The starting design is a 79-residue helical minibinder set against an SRPBCC family protein from Gemmatimonadota, possibly a single domain of it.

Target: MHIYQLRATQTLPIDIHTAWGFFSDPRNLQHITPSDMDFVITSPVPSQIHTGLFISYRLRVPPGVPLRWWTEIKHVEAPSRFVDEQRAGPYRLWYHEHRFTEVDDGVEVEDIVHYALPLGWFGRLAHWLFVRRQLQQIFHFRRQVLDERFPVDHTLETKATA

Starting design: QSASKKEVIKLLMELYLKLILPKMYEGDPEEIKEIFKEFAKKFKNPKLKKILKKILREFFKENGLDDDAEDFLKEIDKQ

In silico complex, binder last:
Amino acid sequence: MHIYQLRATQTLPIDIHTAWGFFSDPRNLQHITPSDMDFVITSPVPSQIHTGLFISYRLRVPPGVPLRWWTEIKHVEAPSRFVDEQRAGPYRLWYHEHRFTEVDDGVEVEDIVHYALPLGWFGRLAHWLFVRRQLQQIFHFRRQVLDERFPVDHTLETKATA
Amino acid sequence: QSASKKEVIKLLMELYLKLILPKMYEGDPEEIKEIFKEFAKKFKNPKLKKILKKILREFFKENGLDDDAEDFLKEIDKQ
Repeated sequence: MHIYQLRATQTLPIDIHTAWGFFSDPRNLQHITPSDMDFVITSPVPSQIHTGLFISYRLRVPPGVPLRWWTEIKHVEAPSRFVDEQRAGPYRLWYHEHRFTEVDDGVEVEDIVHYALPLGWFGRLAHWLFVRRQLQQIFHFRRQVLDERFPVDHTLETKATA
Repeated sequence: QSASKKEVIKLLMELYLKLILPKMYEGDPEEIKEIFKEFAKKFKNPKLKKILKKILREFFKENGLDDDAEDFLKEIDKQ
């Protein structure tokens, strides 16, 4: 089994509890997922995640193919860490660690995904041809939306230096 | 050539998605084999077949060849 890794790091000008509140609410995944994927949560959603929580989704991948995905939430360590792990879905393995670390100018948000594709050599071909790029595009979109949602406050920066 | 290459990659993407729909990755090996056989028929066109074989040859050069990949190549050649 060939295991790939995707790692994305972004600093947001917010406190760690604001970051935790946003990223640990499954309803916010819709806002950071490309709109043409038609991402919909299909299971009950609690007000707070907890270890052992099962969440199910429906989404659409190019060229419009519907997929179902079941995730288990693991290793919840508020406000700094949680894992979502695919229990059933399009990957042979999907293990997504979310980390939040306080830094001088906000919070560092880190996504570490370990994943494997099904279908042996054909899955590796699919990764080589298009799956890797599709994942990169999804995380690029996520970064852009987060930068727009949590912009730097230049007014406060100017005032602080005076 | 770029239009024909894009078409081959699109067909490979469609095949991949068809195979990973719910239950396909736990599917019967004979069912998977039949899906590959039906896919191979799309490459009766010699131009598309040549492009597919070039893509696969480049991929295997970088990633290695295995027995199941050889079976697929043999099926493409039968078309």

Binder helix 1 lies across the target's helical F122, L129 and F130 and reaches its strand residues V61 and V65. Helix 3 covers target R124, L125 and W128, while helix 4 meets target W121. All structures and binding effects here are computed predictions, not measurements. Each trial alters the working design, the best binder so far.

Problem: What does L12F+E58D+F59L do, changing helices 1 and 3 together?

Solution: Predicted affinity decreases sharply. Binder L12 originally touches target F122 and L129, E58 touches target W128, and F59 spans target R124, L125 and W128. The variant cannot be placed reliably, so its contacts are unknown and no single substitution can be blamed. The starting design stays.

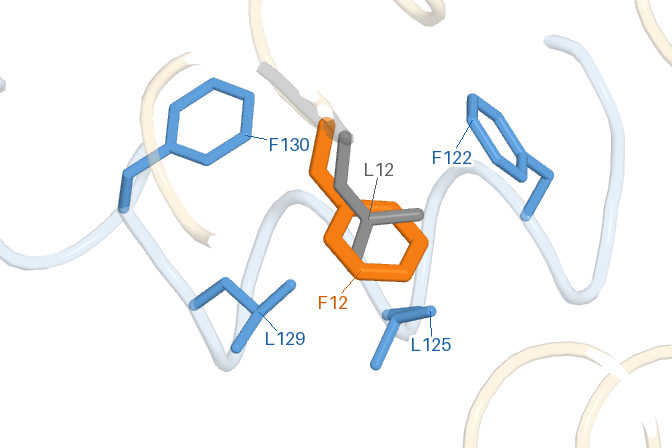
L12F near target F122, L125, L129 and F130, with the old side chain gray, the new one orange and target residues blue. Only one of the repeated predictions is pictured each time, with dashes for its possible hydrogen bonds; only those that persist from model to model count as bonds in the text.

Problem: How does the charge reversal D66R in helix 4 fare?

Solution: It comes out ahead in the prediction and enters the working design. Binder D66 rests against target W121 and forms a salt bridge with target R124, whereas R66 makes no lasting contact. Binder D68 replaces A69 against W121, and binder M24 reaches target G89. These shifts do not clearly explain the gain, but the salt bridge appears dispensable.

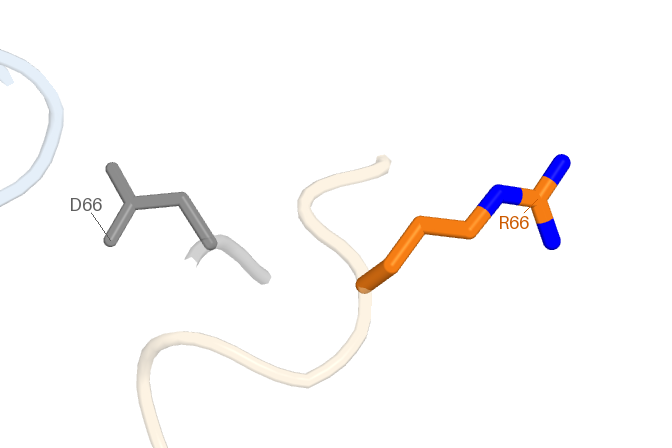
D66R, with the old binder overlaid on the new pose and no target residue near enough to draw.

Problem: What follows from Y16V in helix 1?

Solution: Predicted affinity is much lower, and tyrosine stays. Its ring spans target L119, F122, A126 and F130, while valine reaches only A126. Binder L12 and L15 also lose target F122. Despite new contacts elsewhere, the short side chain probably leaves this hydrophobic patch poorly filled.

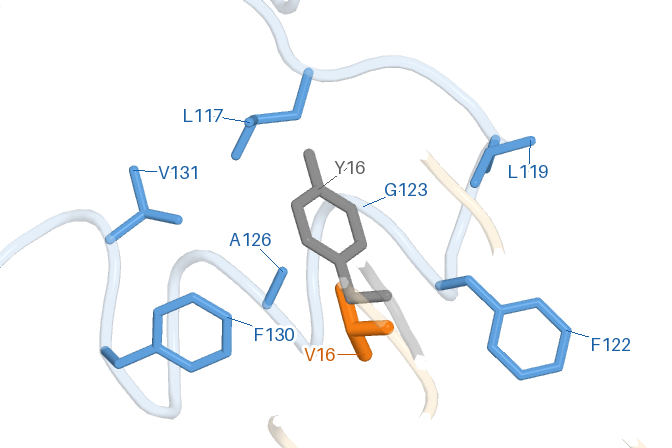
Y16V among target residues including L119, F122, A126 and F130.

Problem: What is the effect of M13I, also in helix 1?

Solution: It is predicted to impair binding and is dropped. Both side chains touch target F130, but binder L12 loses target F122 and binder I55 loses target L129. Isoleucine branches close to the backbone and may fit less easily than flexible methionine.

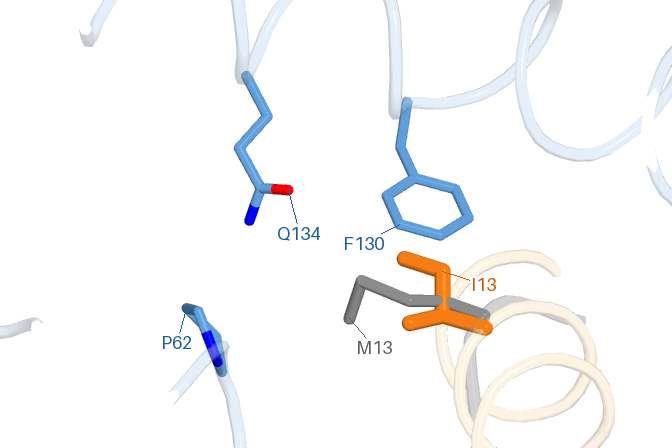
M13I beside target P62, F130 and Q134.

Problem: How does L12W, on the same helix, compare?

Solution: It comes out behind in the prediction, so leucine remains. Tryptophan keeps target F122 and L129 and adds W121 and L125. However, binder L15 loses F122, and binder Y16 and I20 lose target L119. The bulky ring seems to gain its contacts at its neighbours' expense.

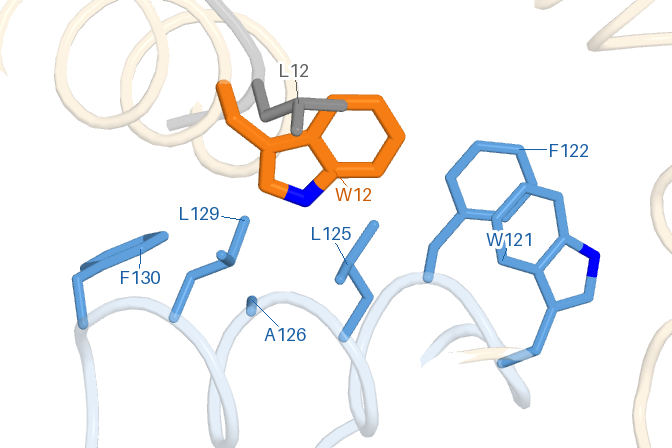
L12W with target W121, F122, L125, A126, L129 and F130.

Problem: What happens with L56S in helix 3?

Solution: Predicted affinity decreases, and the working design is unchanged. Leucine touches target L125, while serine has no stable partner. The binder shifts, with its K54 and I55 meeting target W121 and its L12 and I55 leaving target L129. So small a side chain may leave a gap that lets the helices settle differently.

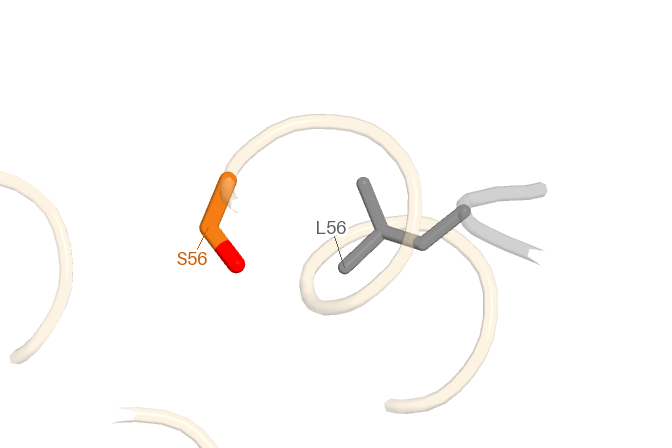
L56S, with the old binder overlaid on the new pose and no target residue within drawing range.

Problem: What does D68A do in helix 4?

Solution: Predicted affinity is about the same, and the substitution is not kept. Alanine touches target W121 just as aspartate does, which suggests that this contact needs no charge. Binder L56 loses target L125 without evident cost.

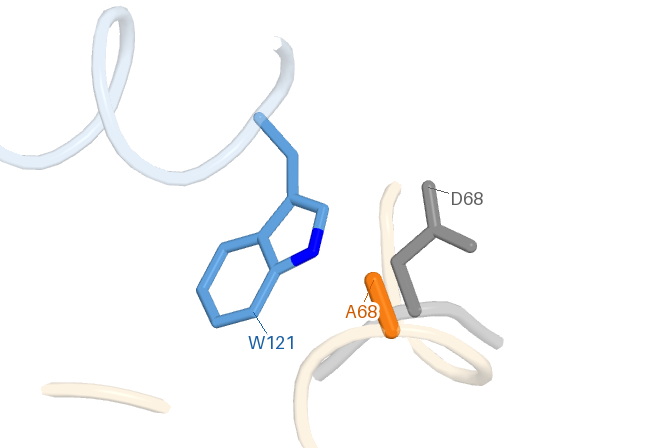
D68A next to target W121.

Problem: How does L15Y+I55Q+L65Q fare, spread over helix 1, helix 3 and the following loop?

Solution: It is predicted to impair binding severely and is set aside. Binder L15, I55 and L65 originally lie against target F122, L129 and W121, respectively. No trustworthy pose emerges for the variant. Adding polar groups along a hydrophobic face is a plausible cause, though the individual effects cannot be separated.

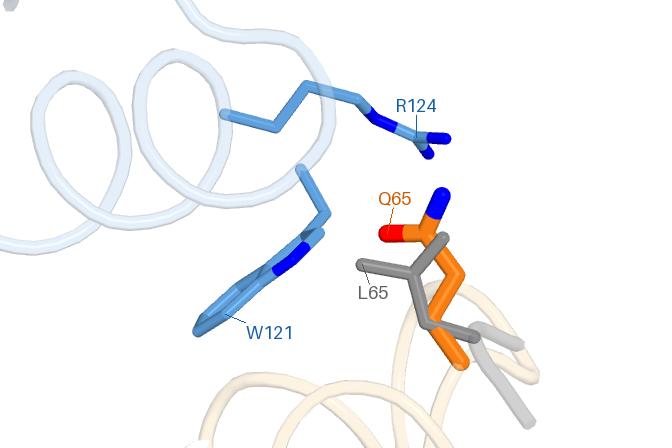
L65Q near target W121 and R124, with the variant overlaid on the earlier design's pose.

Problem: What results from L12Y+L65Y+F72M, in helix 1, the loop after helix 3, and helix 4?

Solution: The variant falls far behind in the prediction and is discarded. Binder Y12 hydrogen-bonds to the backbone of target F122 and extends leucine's contacts to L125, A126 and F130. Binder Y65 keeps target W121 and adds a hydrogen bond to R124, while M72 keeps W121. As with L12W, binder L15 loses F122. Crowding at position 12 may contribute, but this trial does not isolate it.

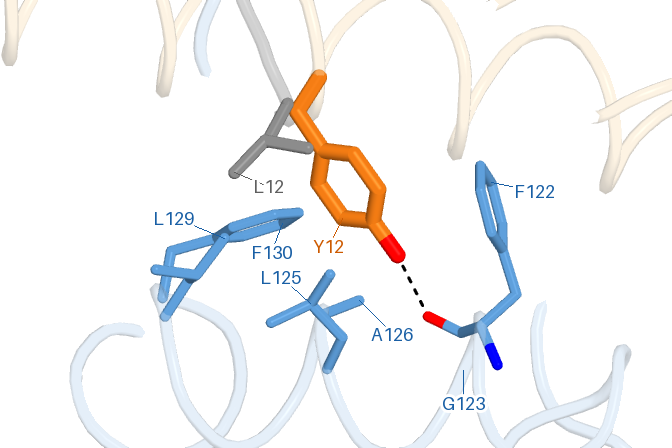
L12Y among target residues including F122, L125, A126, L129 and F130.

Problem: What about S4I+M13Q+M24N, in helix 1 and the loop beyond it?

Solution: Predicted affinity increases, and all three substitutions are carried forward. Binder position 4 has no persistent target contact before or after. Q13, unbranched near the backbone like methionine, keeps target F130. N24 gives up methionine's contacts with target R68 and G89, and binder I20 loses target L119. The contacts do not account for the gain, and no one substitution can claim it.

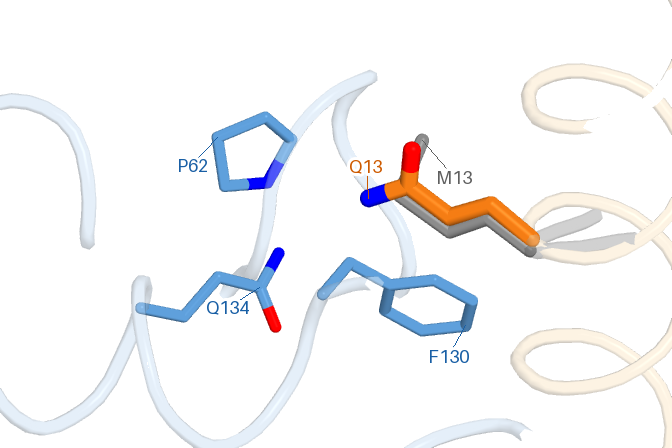
M13Q beside target P62, F130 and Q134.

Problem: What is the effect of L56H in helix 3?

Solution: Predicted affinity barely changes, so leucine stays. Histidine loses target L125, and binder N63 loses its hydrogen bond to target R124, while binder Y25 gains target R68 and binder F36 gains target W121. Since serine and histidine both give up L125, bulk at this position may matter more than that contact.

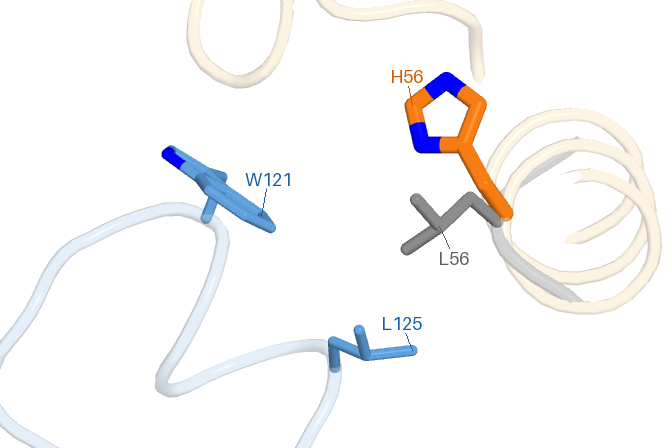
L56H near target W121 and L125.

Problem: How does L17F+E58R+F72Y compare, across helices 1, 3 and 4?

Solution: Predicted affinity is far lower, and none of the three is retained. Binder F17 keeps target V61 and V65 and adds F130, R58 still touches target W128, and Y72 still touches target W121. Binder E62 and D68 lose their packing against W128 and W121, respectively. These modest changes neither explain so large a drop nor single out a substitution.

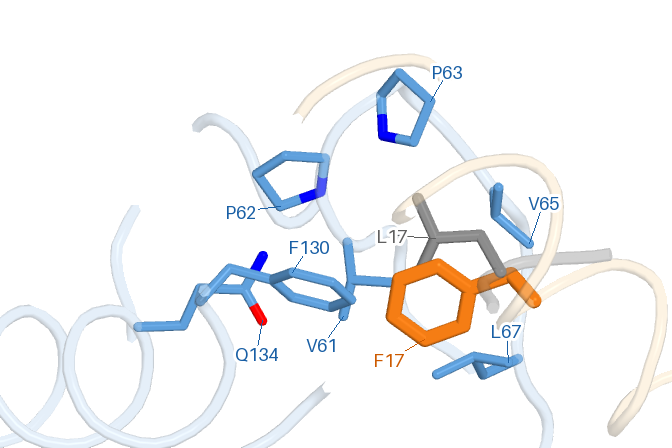
L17F among target residues including V61, V65 and F130.

Problem: What does N63Y do in helix 3?

Solution: The prediction is roughly level, and asparagine remains. Its hydrogen bond to target R124 gives way to tyrosine packing against R124 and W128, while binder E62 stops packing against W128. The gains and losses may simply cancel.

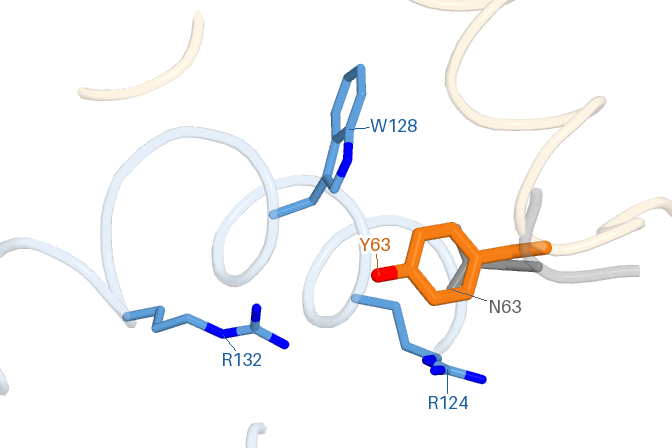
N63Y with target R124, W128 and R132.

Problem: What follows from L17A in helix 1?

Solution: It is predicted to improve binding and joins the working design. Leucine touches target V61 and V65, whereas alanine keeps only V65. Binder Y25 gains target R68. A small, helix-favoring residue may let this end of the binder settle more comfortably against the target's strands.

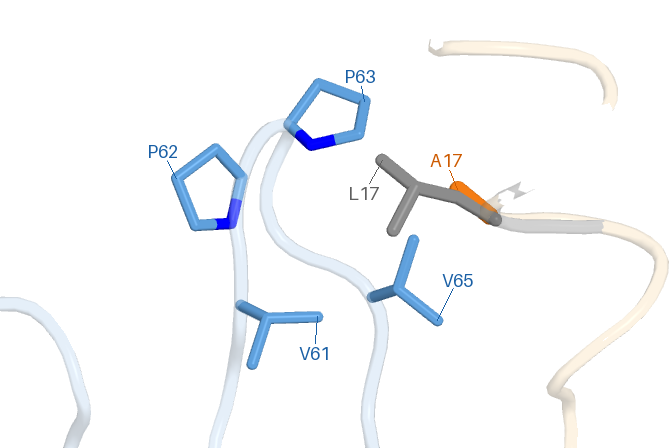
L17A beside target V61, P62, P63 and V65.

Problem: How does K18L in helix 1 fare?

Solution: Predicted affinity decreases steeply, so lysine stays. Neither side chain holds a target contact. Binder L12 gains target F122 and binder F60 gains target W121, but binder I20 loses target L67 and P90, and binder Y25 loses its hydrogen bond to the backbone of target R68. The effect is probably indirect, through the seating of the helix end and its loop.

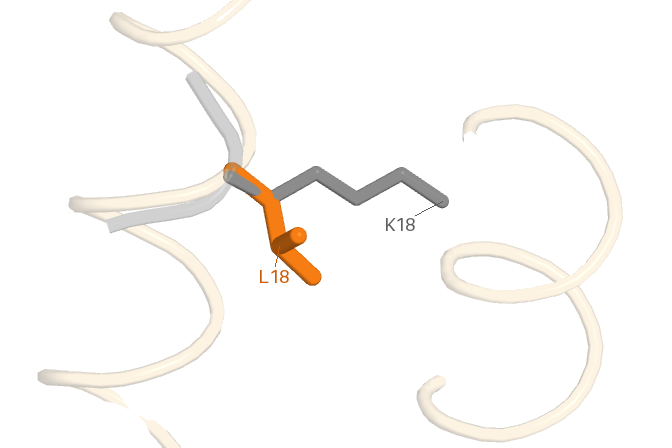
K18L, with no target residue close enough to draw.

The best design overall carries S4I+M13Q+L17A+M24N+D66R. Its predicted affinity is much higher than that of the starting design, and its interface is modelled with confidence.

Final design: QSAIKKEVIKLLQELYAKLILPKNYEGDPEEIKEIFKEFAKKFKNPKLKKILKKILREFFKENGLRDDAEDFLKEIDKQ

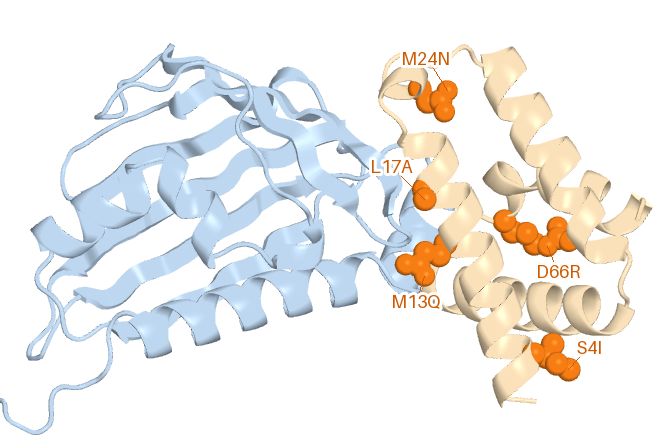
The final complex, with the target pale blue, the binder pale orange and side chains that differ from the start as orange spheres.

For this target, the predictions favor broad hydrophobic coverage of its helical patch. Binder Y16 supplies a large ring across target L119, F122, A126, F130 and V131, supported by binder L15, L19 and F36 on target F122. Binder I55, L56 and F59 cover target L129, L125 and W128, and binder L65 and F72 meet target W121, though of these five only position 56 is varied alone. On the strand side, the predictions favor small alanine at binder position 17, with binder I20 against target L67 and P90 and binder Y25 hydrogen-bonded to the backbone of target R68.

Elsewhere in the binder, they prefer arginine to aspartate at 66, accept methionine or glutamine at 13, and tolerate histidine at 56, tyrosine at 63 and alanine at 68. They disfavor a large aromatic at 12, isoleucine at 13, valine at 16, serine at 56 and leucine in place of K18. Extra contacts alone do not guarantee higher predicted affinity, especially when they displace those of neighbouring residues.